Biochemist: The target is a protein kinase domain-containing protein from Strongyloidea, possibly just one domain of it: MKLPIKWLAPETITTFTFSLKTDVFSFGVMVYEIFADGAEPWDGQTNAEVKVAVTEGKCLTFPKCTPEKLRKFFIQRVFAKNPALRATMAEVRLHSA

The starting design is a 94-residue minibinder: LERIIREGKRRLRREKTEFVRQLPNLSPETREQFVDAAEDHVELLEILIEQRIAEMVAASGGEDEEADEAEASRLVDLIVRLFRRTLGFIAARQ

The predicted pose of the binder on its target:
Amino acid sequence: MKLPIKWLAPETITTFTFSLKTDVFSFGVMVYEIFADGAEPWDGQTNAEVKVAVTEGKCLTFPKCTPEKLRKFFIQRVFAKNPALRATMAEVRLHSA
Amino acid sequence: LERIIREGKRRLRREKTEFVRQLPNLSPETREQFVDAAEDHVELLEILIEQRIAEMVAASGGEDEEADEAEASRLVDLIVRLFRRTLGFIAARQ
Repeated sequence: MKLPIKWLAPETITTFTFSLKTDVFSFGVMVYEIFADGAEPWDGQTNAEVKVAVTEGKCLTFPKCTPEKLRKFFIQRVFAKNPALRATMAEVRLHSA
Repeated sequence: LERIIREGKRRLRREKTEFVRQLPNLSPETREQFVDAAEDHVELLEILIEQRIAEMVAASGGEDEEADEAEASRLVDLIVRLFRRTLGFIAARQ
């Protein structure tokens, strides 16, 4: 299965970088989908618009049913534009417990 | 609902087992990397299944058990399908 633009980390979009940190970003997009009942991320936006939004550091808007603790952590640490500041999967796991 | 959650977790573990079984002939280091990444995802999704279903039940009010069970089943199906896709993402970085 090919990974479409709406699921890519900003560094994957800009420099074609794949890493454990890009896995974290893509996992965050999957979590959005879980709480959005399978809705497409960035619904209604083109790939070009999404590339700009993601590389500028804009985040997906979680549905209001999303636990506040989870929402704040993902926005701050999972969707962080700088991969050095982005959470590791271990940190996500610890925070989710 | 507990039975649906348990089955969901079992399905996630089955997807990880199948992913590992289907890995090509890789160096031990690369193989371990893929296995570890898949395990990290499964552990998180086991937690998230519980959280997602709890939020669904809270939102519904818990008054219609049959409807809650049907919705829980649909959510588990979604999560397992998304996990299978995400395993493809992990493999793509080889």

What does the site look like?

Structural biologist: All the structures and binding outcomes here are computed predictions, not measurements. The target offers a hydrophobic patch, including Phe27, Met30, Ile34 and Met89, bordered by charged Asp23, Glu33, Asp37 and Arg93. The binder covers it with helices 2 and 3. Each candidate is made from, and compared with, the best design so far, called the reference.

Biochemist: I'm thinking about L48R. Worth it?

Structural biologist: Probably not; binding is predicted to fall. Binder Leu48, on helix 2, rests against target Phe27. Arginine instead reaches target Val31 and Leu70 and hydrogen-bonds to target Ser96, whose backbone loses its bond to binder Gln51. A charge probably suits these greasy surroundings poorly.

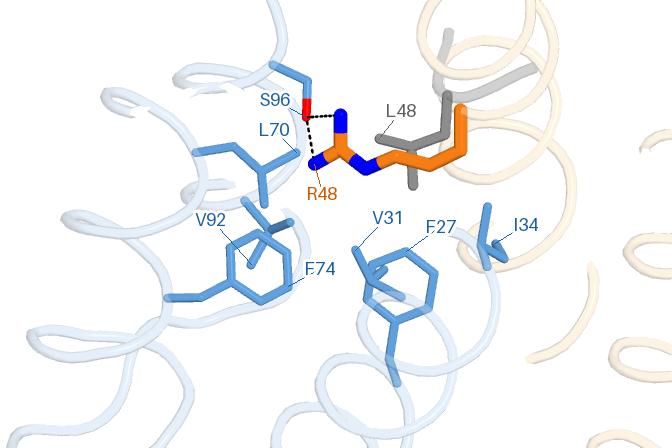
L48R is shown near target Phe27, Val31, Leu70 and Ser96, with the old side chain gray, the new one orange and target residues blue. Throughout, dashed lines are the polar contacts of just the one model drawn; the text goes by what most predictions agree on, which may be fewer bonds.

Biochemist: How is binding affected by I90T?

Structural biologist: Negatively, in the prediction. Binder Ile90, on helix 3, only grazes target Asp23. Threonine hydrogen-bonds to it, but among other shifts, binder Leu44 loses target Met89, Val92 and Arg93. That lost packing may outweigh the bond.

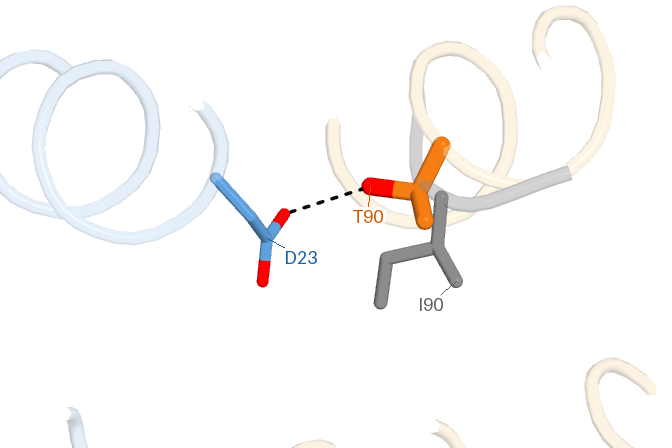
I90T is shown beside target Asp23.

Biochemist: Assume R52K is introduced. Is binding predicted to drop?

Structural biologist: Yes, it's predicted to drop. At this helix 2 position, lysine keeps arginine's contacts with target Ile34 and Phe35 but loses the hydrogen bond to the Ile34 backbone. Binder Gln51's bond to target Ser96 also goes. Arginine's broad, bond-donating tip may fit better.

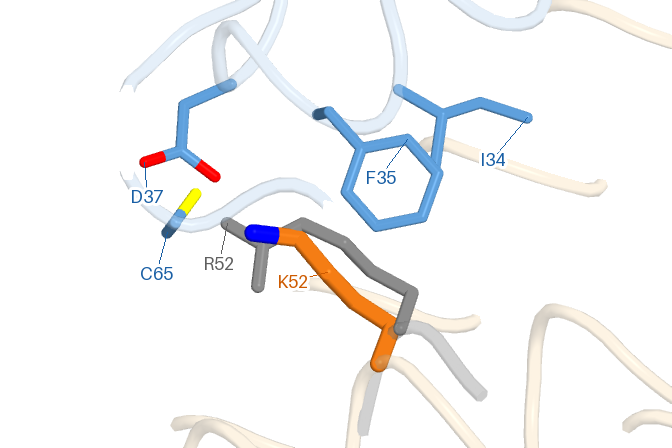
R52K is shown with target Ile34, Phe35 and Asp37.

Biochemist: Is E43Q predicted to bind more strongly than the reference?

Structural biologist: No, it's modelled as about equivalent. Binder Glu43, on helix 2, forms a salt bridge with target Arg93, and glutamine substitutes a hydrogen bond. Binder Arg52 also gains a salt bridge to target Asp37, which may compensate.

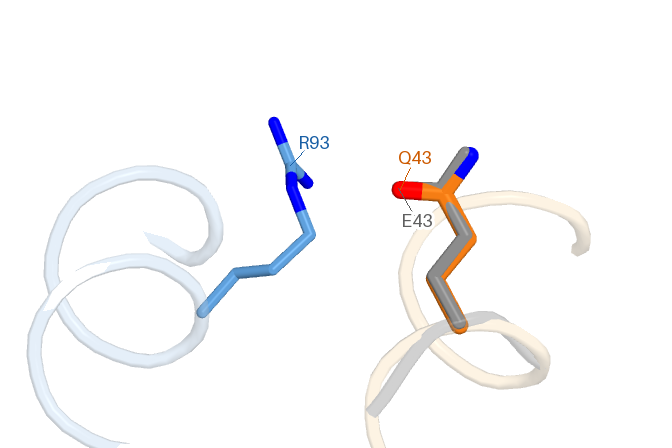
E43Q is shown beside target Arg93.

Biochemist: Would you expect L78K to make the binder stick better?

Structural biologist: No, predicted binding is much worse. Binder Leu78, on helix 3, lies against the target loop at Asp37 and Gly38. Lysine forms a salt bridge and a backbone hydrogen bond with that aspartate, but binder Leu44 loses several contacts. Charge pairing may not repay the lost packing and the cost of shedding water.

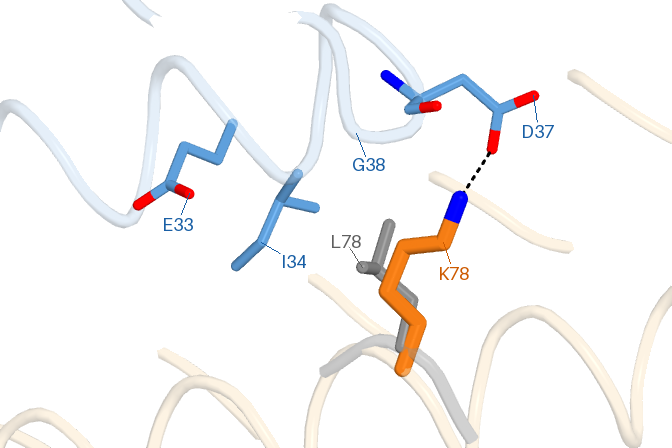
L78K is shown with target Asp37 and Gly38.

Biochemist: Is R85Y worth making?

Structural biologist: Probably not; binding is predicted to fall sharply. Binder Arg85, on helix 3, leans on target Trp7 and forms a salt bridge with target Glu33. Tyrosine finds no lasting contact, suggesting this spot needs arginine's reach and charge.

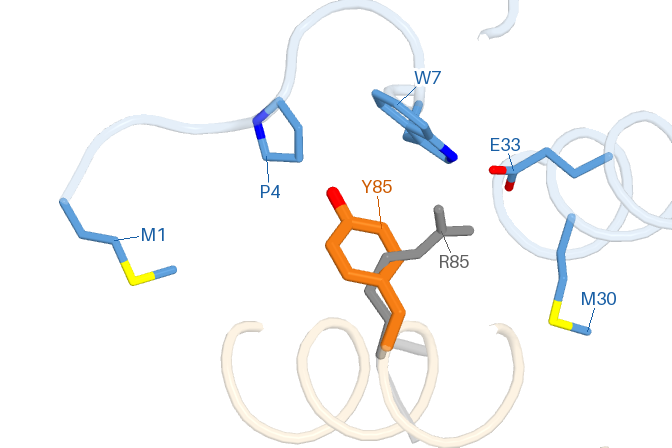
R85Y is shown with target Trp7 and Glu33.

Biochemist: What does E43D do to binding?

Structural biologist: Very little, by prediction. The shorter aspartate hardly reaches target Arg93 and loses the salt bridge, while binder Arg52 again pairs with target Asp37. Binder Glu43's bridge looks dispensable. The starting design remains the reference.

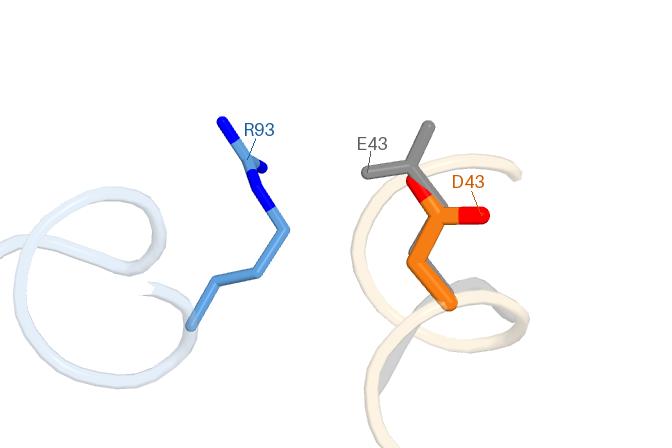
E43D is shown next to target Arg93.

Biochemist: Suppose F34H goes in. Is binding predicted to drop?

Structural biologist: No, it's predicted to rise, and this candidate becomes the reference. Binder Phe34, on helix 2, has no stable target contact, whereas histidine meets target Leu20. Binder Gln33 also gains target Leu20, binder Ala37 reaches target Met89, and binder Asp40 hydrogen-bonds to the target's Ala90 backbone, although binder Leu44 loses contacts. The smaller ring may let the helix settle differently.

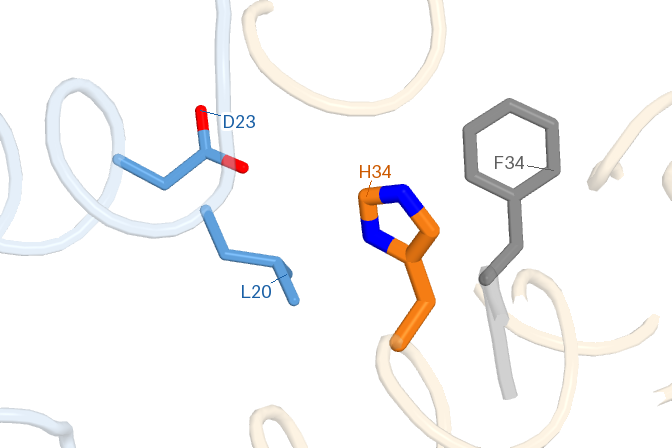
F34H is shown with target Leu20 and Asp23.

Biochemist: Is H34W modelled as stronger than that reference?

Structural biologist: No, it's predicted to be weaker. Tryptophan keeps target Leu20 and adds target Asp23, but binder Ala37 loses target Met89, and binder Arg93 loses its hold on target Ser19. With phenylalanine also behind histidine, a small polar ring seems preferable.

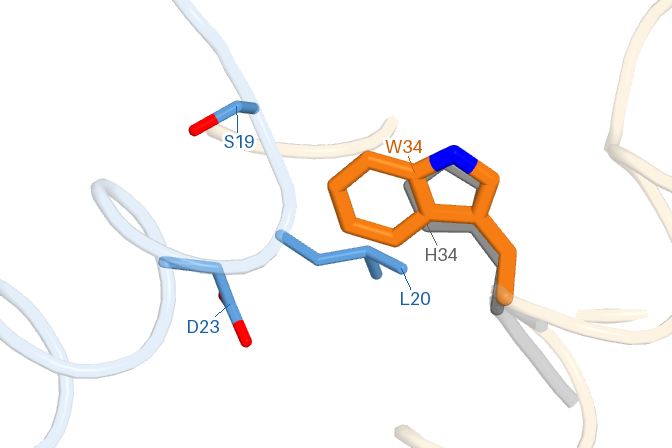
H34W is shown with target Ser19, Leu20 and Asp23.

Biochemist: Is L45F expected to tighten the binder's grip?

Structural biologist: No, it worsens predicted binding. Binder Leu45, on helix 2, touches target Phe27 and Met30; phenylalanine keeps only Phe27. Some packing returns nearby, but the contacts F34H brings to target Leu20 and Met89 disappear. The ring may be too bulky for that seating.

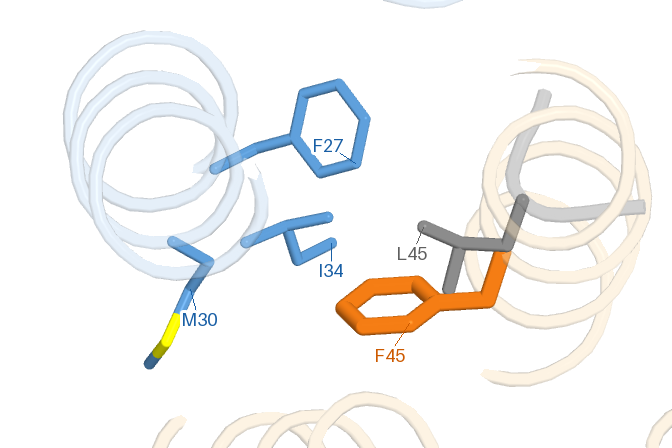
L45F is shown with target Phe27, Met30 and Ile34.

Biochemist: Would R52W be worthwhile?

Structural biologist: Probably not; a loss of binding is predicted. In this reference, binder Arg52 contacts target Phe35. Tryptophan keeps that and adds target Cys65, so the contacts don't explain the decline.

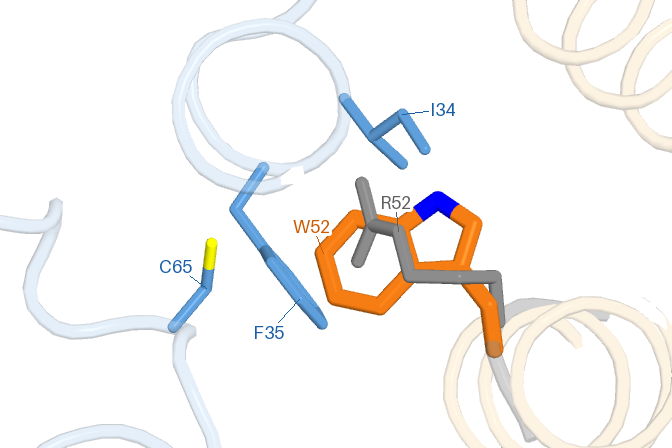
R52W is shown with target Ile34, Phe35 and Cys65.

Biochemist: How does binding respond to L78F?

Structural biologist: It's predicted to weaken. Phenylalanine retains target Asp37 and Gly38 and adds target Glu33. However, binder Arg74 loses its salt bridge to target Asp37, and binder Leu82 loses target Ile34. The ring may crowd its neighbors.

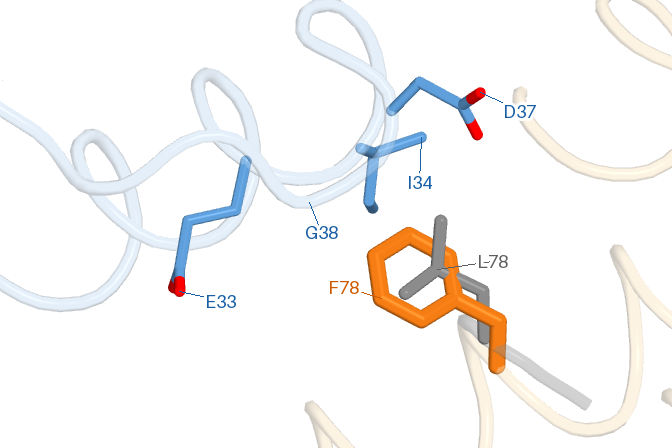
L78F is shown with target Glu33, Asp37 and Gly38.

Biochemist: With L82A, is binding predicted to drop?

Structural biologist: Yes, a large drop is predicted. Binder Leu82, on helix 3, spans target Met30, Glu33 and Ile34, while alanine reaches only Met30. That probably leaves a hollow, even though binder Leu78 picks up target Ile34.

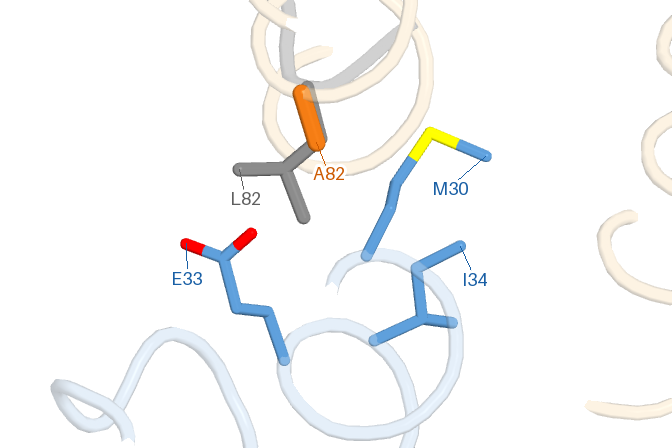
L82A is shown with target Met30, Glu33 and Ile34.

Biochemist: Is I47L predicted to outdo the reference?

Structural biologist: No, computed binding is about the same, so isoleucine stays. Both side chains merely brush target Ser96 and Ala97 from helix 2, so their shape probably matters little.

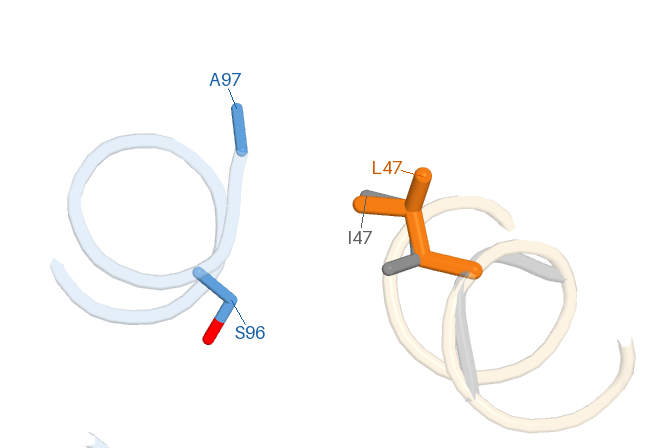
I47L is shown with target Ser96 and Ala97.

Biochemist: Do you expect L82I to help the binder stick?

Structural biologist: No, modelled binding is far worse. Isoleucine holds target Met30 and Glu33 but, like alanine, misses target Ile34. Binder Arg93 also lets go of target Ser19. Leucine's shape seems essential, since isoleucine has the same size but branches nearer the backbone.

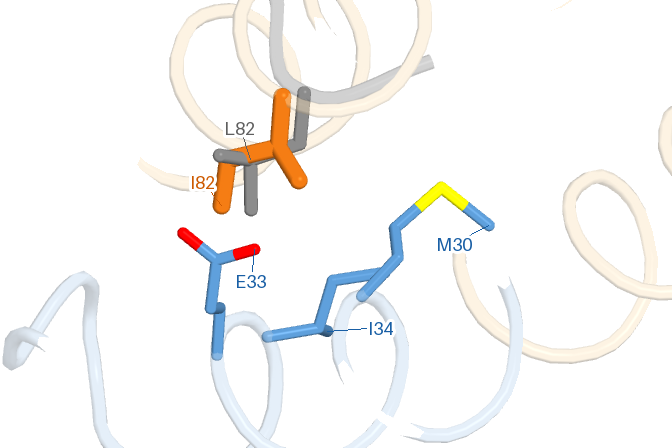
L82I is shown beside target Met30, Glu33 and Ile34.

Biochemist: What about T86H? Worth it?

Structural biologist: Probably, yes. A gain in binding is predicted, and the mutation joins F34H in the reference. Binder Thr86, on helix 3, touches only target Met30. Histidine extends to target Ser26 and Phe27 as well, and binder Phe89 gains target Phe18. The ring plausibly fills space that threonine leaves open.

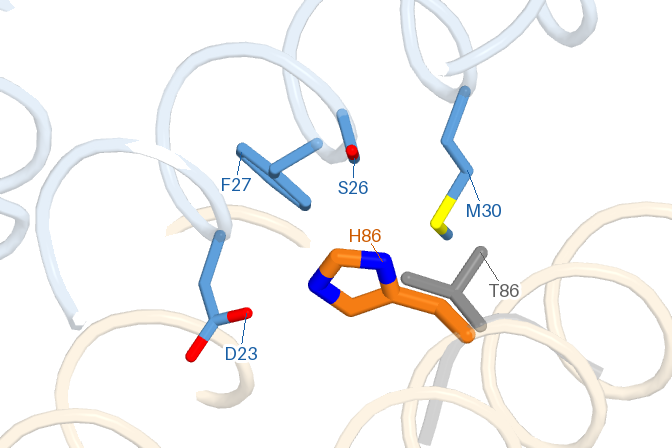
T86H is shown with target Ser26, Phe27 and Met30.

Biochemist: How does Q33Y affect binding?

Structural biologist: Unfavorably, according to the prediction. On helix 2, tyrosine contacts target Leu20 as glutamine does, but binder His34 loses that residue. The neighbors may compete for it, a cost apparently not offset by binder Arg52 regaining its backbone bond to target Ile34.

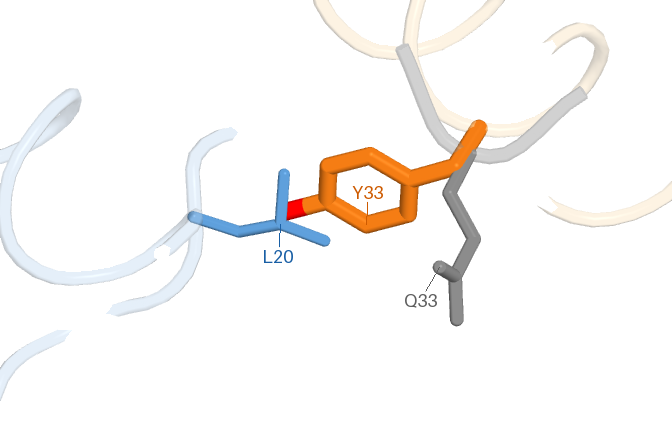
Q33Y is shown beside target Leu20.

Biochemist: Assume F83I is introduced. Does predicted binding fall?

Structural biologist: No, it's predicted to stay roughly level, and phenylalanine is retained. Either side chain meets target Met30 from helix 3, so an aromatic ring seems unnecessary there.

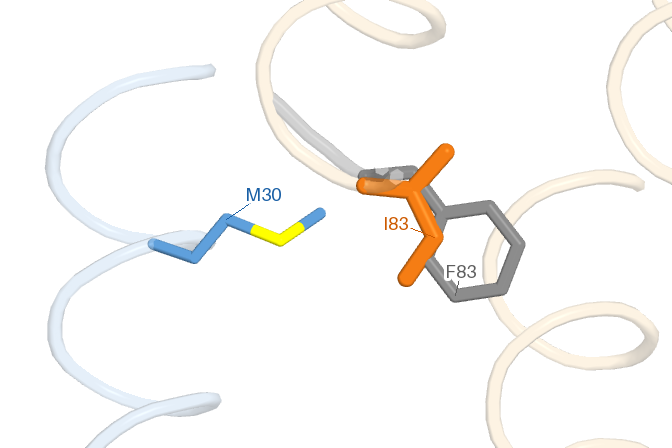
F83I is shown beside target Met30.

Biochemist: Which design comes out best overall?

Structural biologist: F34H/T86H, which has a confidently modelled interface and is predicted to bind far better than the start: LERIIREGKRRLRREKTEFVRQLPNLSPETREQHVDAAEDHVELLEILIEQRIAEMVAASGGEDEEADEAEASRLVDLIVRLFRRHLGFIAARQ

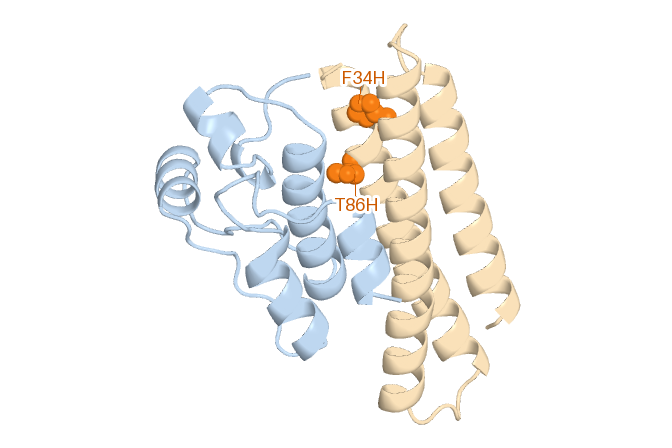
The whole final complex is shown with the target pale blue, the binder pale orange and the F34H/T86H side chains as orange spheres.

Biochemist: So what does this target want from a binder?

Structural biologist: The predictions favor leucines at binder positions 45, 48 and 82 over the target's hydrophobic patch, and at 78 against its adjoining loop. They favor histidine at binder position 34, by target Leu20, and at 86, by target Ser26, Phe27 and Met30. Arginine is preferred at binder position 85, for target Trp7 and Glu33, and at 52, for target Ile34 and Phe35. Binder positions 43, 47 and 83 tolerate the conservative mutations tried.

On the binder, the predictions argue against positive charge at 48 or 78, large aromatic rings at 33, 34, 45, 52, 78 or 85, threonine at 90, and shortening or rebranching Leu82. A new polar bond is no assurance of a predicted gain when packing is lost with it.